The target was a Roadblock/LAMTOR2 domain-containing protein from a Chloroflexota bacterium.

Target sequence: MAQTIAAQLDKTLNDFERNVPHVQATAVVSTDGLVIASRLPSDVEEDRIGAMGAAILSISTRSGRELERGEMVRVLIEGTEGYILIRSVGEYAILVALVEKEVRLGLLFYEAKKCIQLLREIL

Starting minibinder sequence: RQVVVKFKDKSGTDVVVPVTFIDDDDDDDDDDDDDFMIIITLDNFDANFDFDEFYESLIRALRS

Modelled complex:
Amino acid sequence: MAQTIAAQLDKTLNDFERNVPHVQATAVVSTDGLVIASRLPSDVEEDRIGAMGAAILSISTRSGRELERGEMVRVLIEGTEGYILIRSVGEYAILVALVEKEVRLGLLFYEAKKCIQLLREIL
Amino acid sequence: RQVVVKFKDKSGTDVVVPVTFIDDDDDDDDDDDDDFMIIITLDNFDANFDFDEFYESLIRALRS
Repeated sequence: MAQTIAAQLDKTLNDFERNVPHVQATAVVSTDGLVIASRLPSDVEEDRIGAMGAAILSISTRSGRELERGEMVRVLIEGTEGYILIRSVGEYAILVALVEKEVRLGLLFYEAKKCIQLLREIL
Repeated sequence: RQVVVKFKDKSGTDVVVPVTFIDDDDDDDDDDDDDFMIIITLDNFDANFDFDEFYESLIRALRS
């Protein structure tokens, strides 16, 4: 039997977390805020991550369209405790990654691109 | 390129958010057709953050 979509997504997120030191949390979220898959520590609320990711990507996409700069494909939120990476996965899903300040951003971006390519194949 | 977005959060507190737009021309990977990036710098990101005010202020700043 083929693995379920949920199992395939979980493996893909796990591989991403394993390949990038300092990743704290990951989620795959629909563009309307529904969490499709997640790997979250117990102190991170799933619904908050979903709503935040969808809202921020929506704002960024609207900004790009409004200003005719093309589609926005990558958002990095820089905060005091680390970064949040938000990227589209095809037309209907979003990868959200919470990472510590110690993360190597180049590695993060490289591995996130690979993760998204795999996620697109699953979804 | 950077713009500074100023608006009031839901509690009425002034918020200043630097937003940086990056076209990444330094990348060696020619497979990189989606490397347009926005960096949003937040001191405190909480439930009082007003996404609609942020969007309208951002668009206004970019069109000026």

All structures and effects described here came from computation, and none was measured in an experiment.

The first step mutated the binder with D35G, L42I and F51Y. On a strand, D35 had grazed target V73 and R74, while L42 had packed on target I77 and hydrogen-bonded to the E78 backbone. Helix residue F51 had rested on target A55, I56 and I59. The variant was expected to be a stronger binder and became the parent, the design on which further mutations were made. Y51 kept the same partners, and I42 kept the backbone bond but lost the packing. Beside G35, binder F36 switched a backbone hydrogen bond from target R74 to E71. Glycine's flexibility may have allowed this, though the step could not apportion credit.

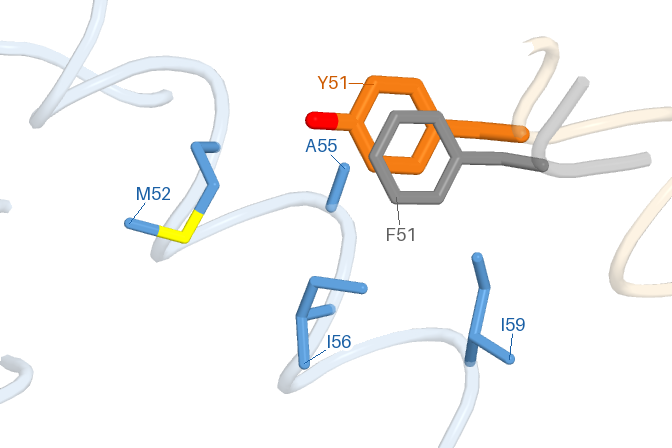
F51Y is shown with target M52, A55, I56 and I59, with the old side chain gray, the new one orange and target residues blue. Here and below, any dashes link polar atoms that lie close in one sampled model; only those that persist from model to model count as bonds in the text.

Next came D28E, F45W and Y51E. Binder loop residue D28 had no steady contact, whereas F45, also in a loop, packed on target M52, I56 and I77, and Y51 covered target A55, I56 and I59. A weaker binder was predicted, and the parent was kept. W45 lost I77, and E51 retained only I59. Both changes thinned the cover over a hydrophobic patch, which probably explained the decline.

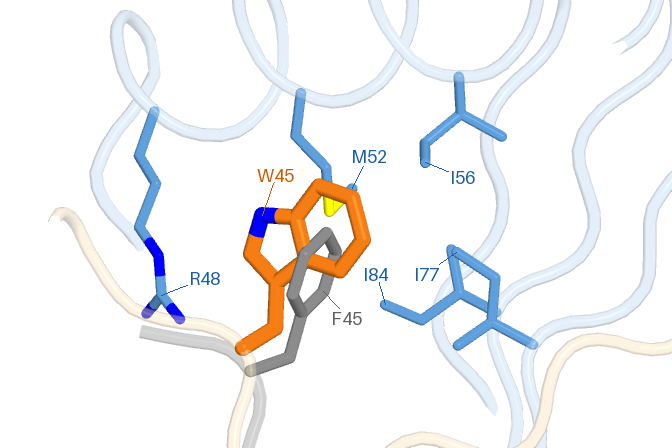
F45W is shown with target R48, M52, I56, I77 and I84.

F45D was then tried alone, replacing a ring that sat on target M52, I56 and I77 at a position also hydrogen-bonded to target R48. The variant was expected to be a far weaker binder and was dropped. It could not be placed reliably on the target. Aspartate is short and costly to remove from water, so it was probably a poor substitute among these nonpolar side chains.

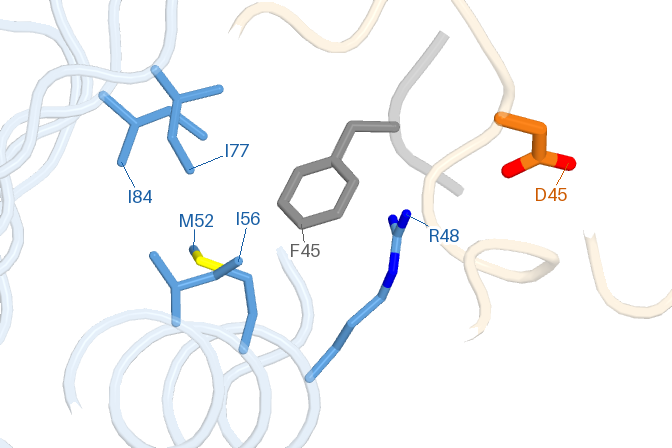
F45D, laid onto the parent's pose, is shown with target R48, M52, I56, I77 and I84.

The following step combined D33Y, I38Q and R63N. Binder loop residue D33 had touched target V73 and formed a salt bridge with R87, and helix residue R63 had formed one with target E66. Strand residue I38 had packed on target S60 and paired with the backbone of R74 and L76. The prediction was for a much weaker binder, so the parent stayed. No dependable complex emerged. The loss of salt bridges or the polar amide at position 38 could each have been responsible.

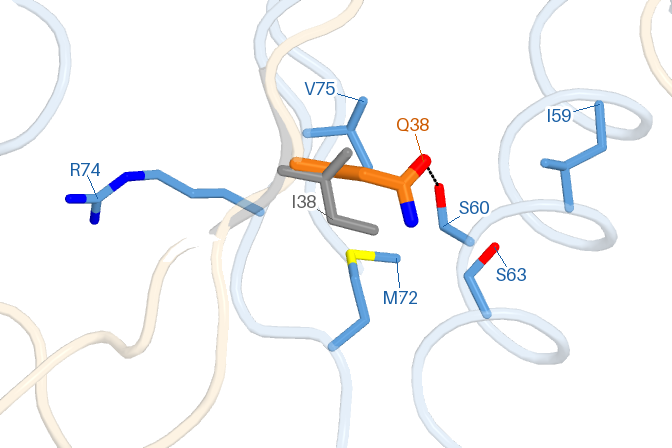
I38Q is shown with target I59, S60, S63, M72, R74 and V75.

D23M, D43E and Y55F followed. Binder strand residue D23 had formed a salt bridge with target R69, loop residue D43 had brushed target T80, and helix residue Y55 had lain against target I59 and R62. This variant was expected to be a far weaker binder and was set aside. Its position on the target was uncertain. Removing the charge opposite R69 was a plausible cause, but the loss of the tyrosine hydroxyl could not be excluded.

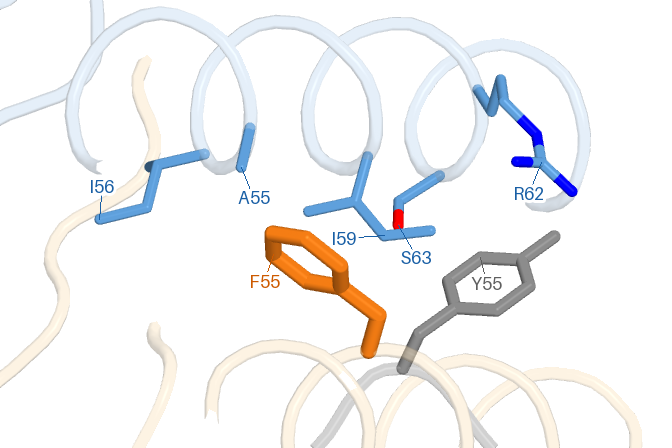
Y55F is shown with target A55, I56, I59, R62 and S63.

G35A added a methyl group where the binder's strand lightly touched target E71 and V73. The result was predicted to be a weaker binder, and glycine was retained. A35 made only glancing contacts with target R69, E71, M72 and V73. Binder I42 regained its packing on target I77, but F36 lost its backbone bond to target E71. That bond had appeared when aspartate gave way to glycine, suggesting that the strand fitted best with no side chain here.

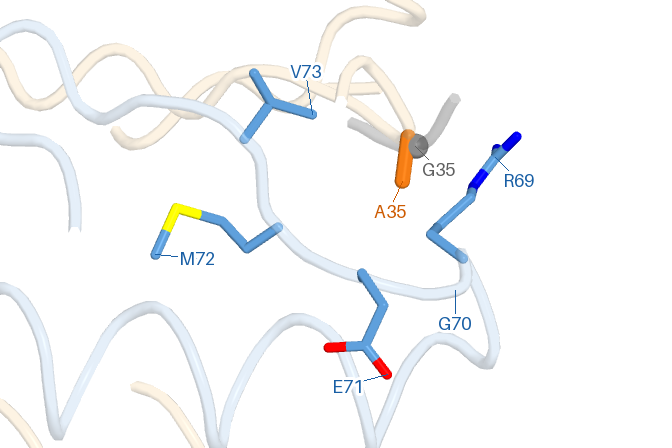
G35A is shown with target R69, G70, E71, M72 and V73.

I38M changed the binder strand residue that packed on target S60 and paired with R74 and L76. A stronger binder was expected, and this design became the parent. M38 preserved those interactions and also reached target V75. Elsewhere, binder I42 gained target I77 while F45 lost target I56. Methionine is longer than isoleucine and unbranched, so it probably filled the space between the target's helix and strand more fully.

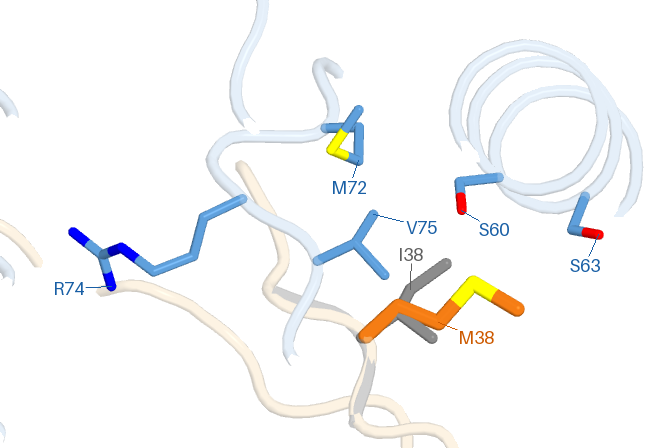
I38M is shown with target S60, S63, M72, R74 and V75.

D27V altered a binder loop residue with no steady target contact. The variant was expected to be neither a stronger nor a weaker binder and was not carried forward. V27 also found no lasting partner, and binder D24 slipped off target V73. A hydrophobic side chain presumably offered little without a surface to pack against.

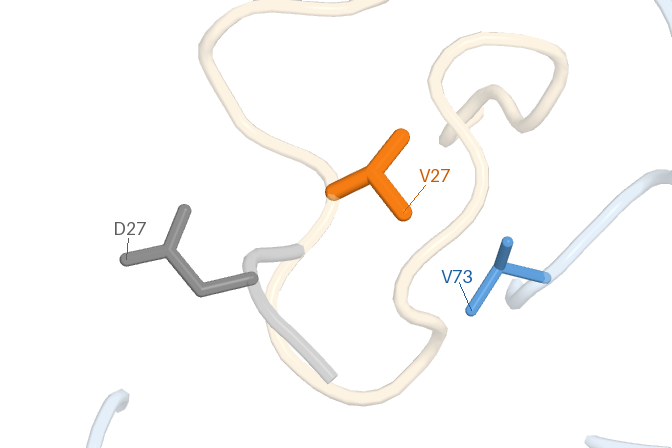
D27V is shown with target V73, with the old binder laid onto the new pose.

The next step introduced F36W, Y55R and L58M. Binder F36 had nestled against target G64 and the loop from R69 to M72. On the binder's helix, Y55 had packed on target I59 and R62, and L58 had grazed target I59 and S63. Together they gave what was predicted to be a much weaker binder, and all were discarded. W36 kept most contacts and hydrogen-bonded to the target G70 backbone, while M58 only brushed S63. R55 put a positive charge beside target R62, making repulsion a likely contributor.

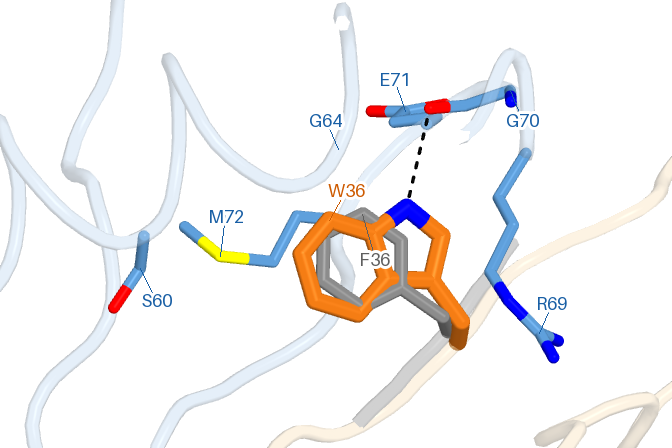
F36W is shown with target S60, G64, R69, G70, E71 and M72.

I59V shortened a binder helix residue that packed on target E66. The variant was expected to be a weaker binder, so isoleucine stayed. V59 had no steady contact with the target. Although it lacked just one carbon, valine was apparently too short to span the gap between the helices.

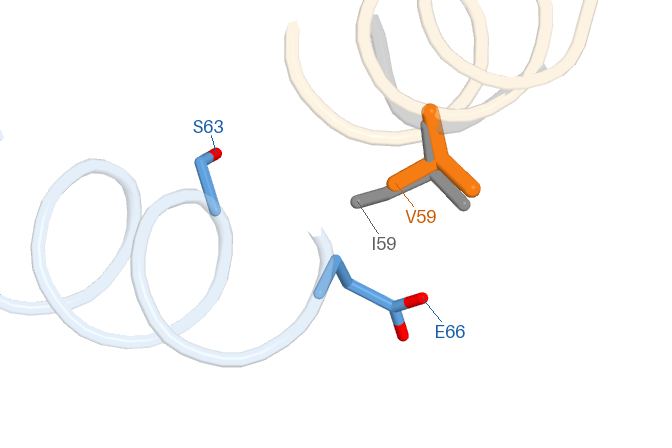
I59V is shown with target S63 and E66.

D43E was then made alone, in the binder loop position resting on target T80. Expected binding strength was essentially unchanged, and the parent was kept. E43 rested on T80 too, with the same charge and no new partner. This suggested that the earlier setback with D23M, D43E and Y55F had come from its companions.

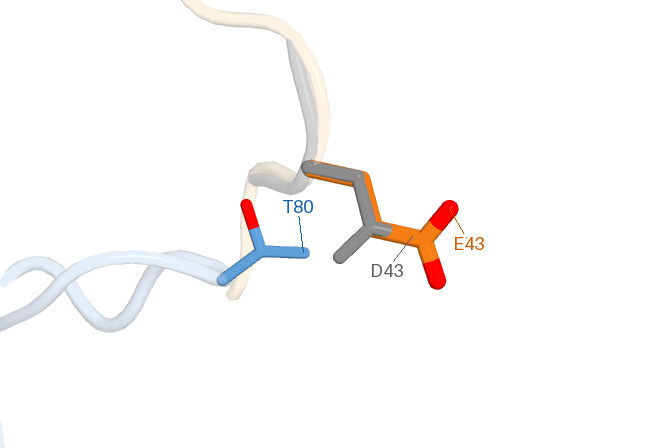
D43E is shown with target T80.

F36L, F45H and Y55G changed three of the binder's aromatic residues. F36 had contacted target G64 and R69 through M72, F45 had packed on target M52, I77 and I84, and Y55 had covered target I59 and R62. The outcome was a binder expected to be weaker, and it was not kept. L36 packed only on R69 and V73, with its backbone pairing shifted to R74. H45 and G55 barely reached the target. Lost packing probably outweighed the gains elsewhere, which included a salt bridge from binder D34 to target R87.

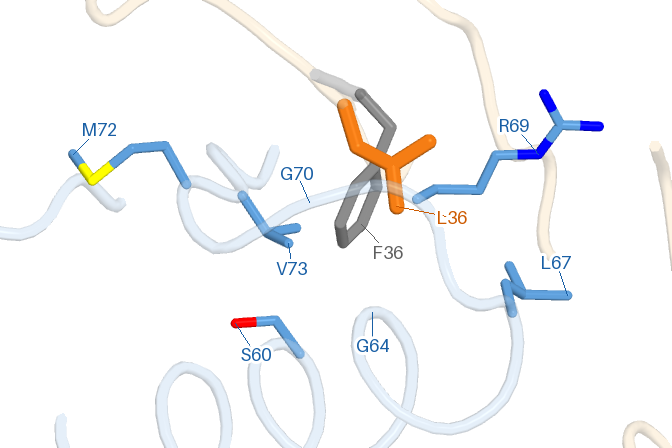
F36L is shown with target S60, G64, L67, R69, G70, M72 and V73.

L58H replaced a binder helix residue that only skimmed target I59 and S63. Histidine was predicted to make a far weaker binder and was rejected. No reliable pose was found. The slight contacts of leucine did not explain so large an effect; it may have supported the binder's own hydrophobic core.

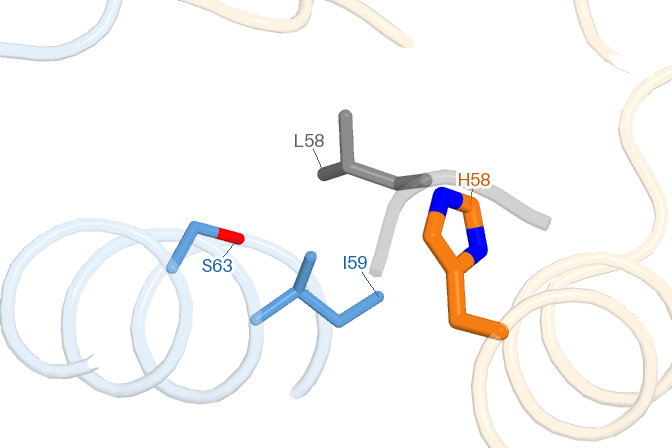
L58H, laid onto the parent's pose, is shown with target I59 and S63.

Another step joined M38L, F45E and L62M. Binder M38 had packed on target S60 and V75, F45 on target M52, I77 and I84, and helix residue L62 on target L67. A much weaker binder was expected, and the parent stood. The variant had no well-defined placement. F45E was the leading suspect because an acid there had been damaging by itself, although the other mutations were never tested separately.

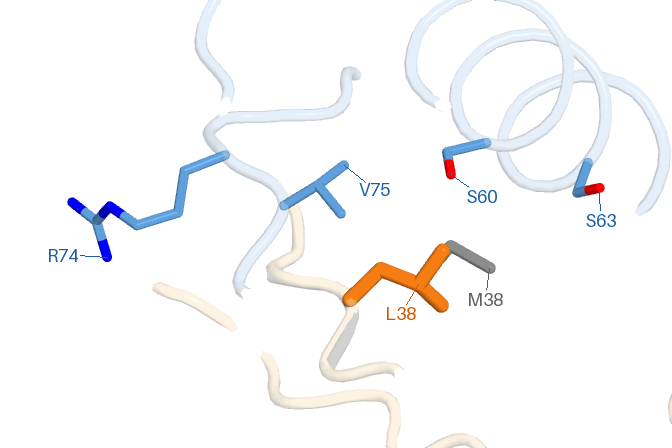
M38L is shown with target S60, S63, R74 and V75.

F21Y, D43E and Y55D were then combined. Binder strand residue F21 had packed on target S63 and L67, D43 on target T80, and Y55 on target I59 and R62. This design was expected to be a stronger binder and became the parent. Y21 kept its packing, added target R69 and hydrogen-bonded to S63. D55 still touched I59 and formed a salt bridge with R62, while E43 stayed on T80. Since D43E alone had been neutral, the new polar interactions probably supplied the benefit, in unknown shares.

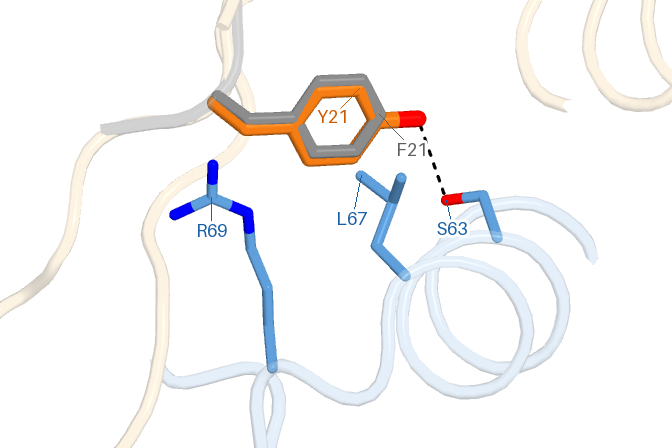
F21Y is shown with target S63, L67 and R69.

D29Y, I40L and D55Y came next. Binder loop residue D29 had no steady contact, strand residue I40 packed on target I56, V75 and I77, and D55 paired with target R62. The variant was expected to be about as strong a binder as the parent, which was retained. Y29 grazed target K113, L40 lost I56 but kept its backbone bonds, and Y55 traded the salt bridge for packing. The bridge therefore seemed dispensable, unless the other changes had offset its loss.

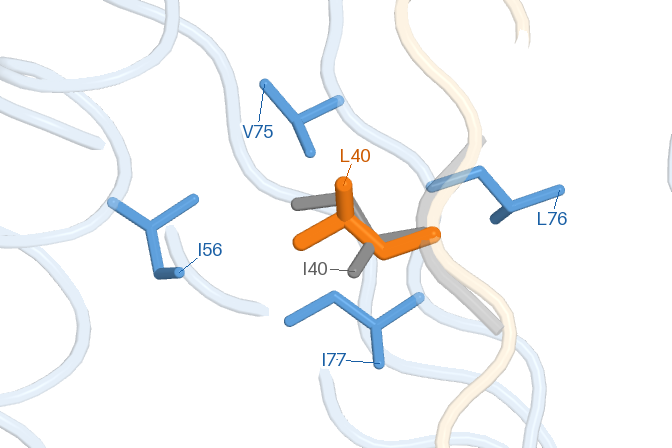
I40L is shown with target I56, V75, L76 and I77.

F36R, A47L and L62I were also tried. Binder F36 had lain against target G64 and R69 through M72, loop residue A47 had brushed target R48, and L62 had packed on target S63, E66 and L67. The prediction was for a far weaker binder, and the parent remained. L47 packed on R48 and I62 kept the same partners, but R36 lost most of the ring's contacts. Despite hydrogen-bonding to the backbone of target R69, it brought a like charge close to that residue, which probably added to the harm.

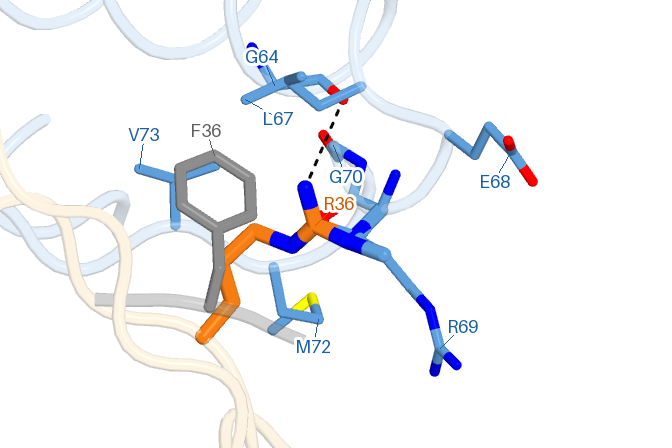
F36R is shown with target G64, L67, E68, R69, G70, M72 and V73.

The best design overall carried F21Y, D35G, I38M, L42I, D43E, F51Y and Y55D. It had a confidently modelled interface and was expected to be a far stronger binder than the starting design.

Final sequence: RQVVVKFKDKSGTDVVVPVTYIDDDDDDDDDDDDGFMMIITIENFDANFDYDEFDESLIRALRS

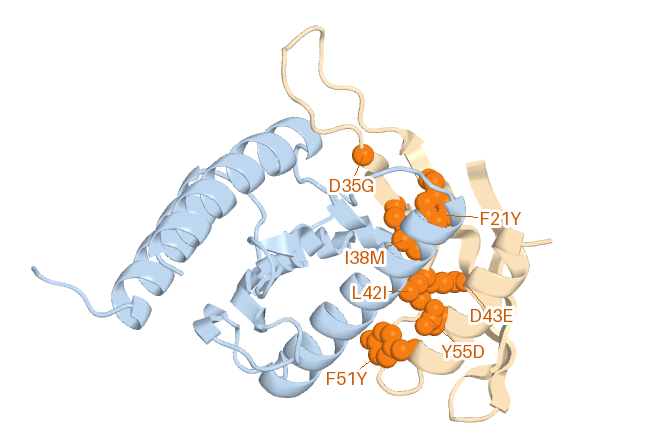
The final complex is shown with the target pale blue, the binder pale orange and side chains that differ from the start as orange spheres.

The predictions favored a binder strand, through positions 36, 38, 40 and 42, that paired with the target backbone from E71 to E78. Along it, they preferred glycine at 35, phenylalanine at 36 against the target's R69 to M72 loop, methionine at 38 reaching target V75, and aliphatic residues at 40 and 42 near target I77. Nonpolar target residues called for phenylalanine at 45, over M52, I77 and I84, and an aromatic ring at 51, over A55, I56 and I59. The binder's helix fared best with leucine at 58 and 62 and the reach of isoleucine at 59.

Around this core, the favored design offered Y21 to target S63, D23 to target R69 and R63 to target E66, while position 55 accepted aspartate or tyrosine beside target R62. The predictions argued against an acid at 45, histidine at 58, valine at 59 and alanine at 35. Less directly, since those mutations came in groups, they also discouraged an acid at 51, glutamine at 38, and positive charges facing target R62 or R69.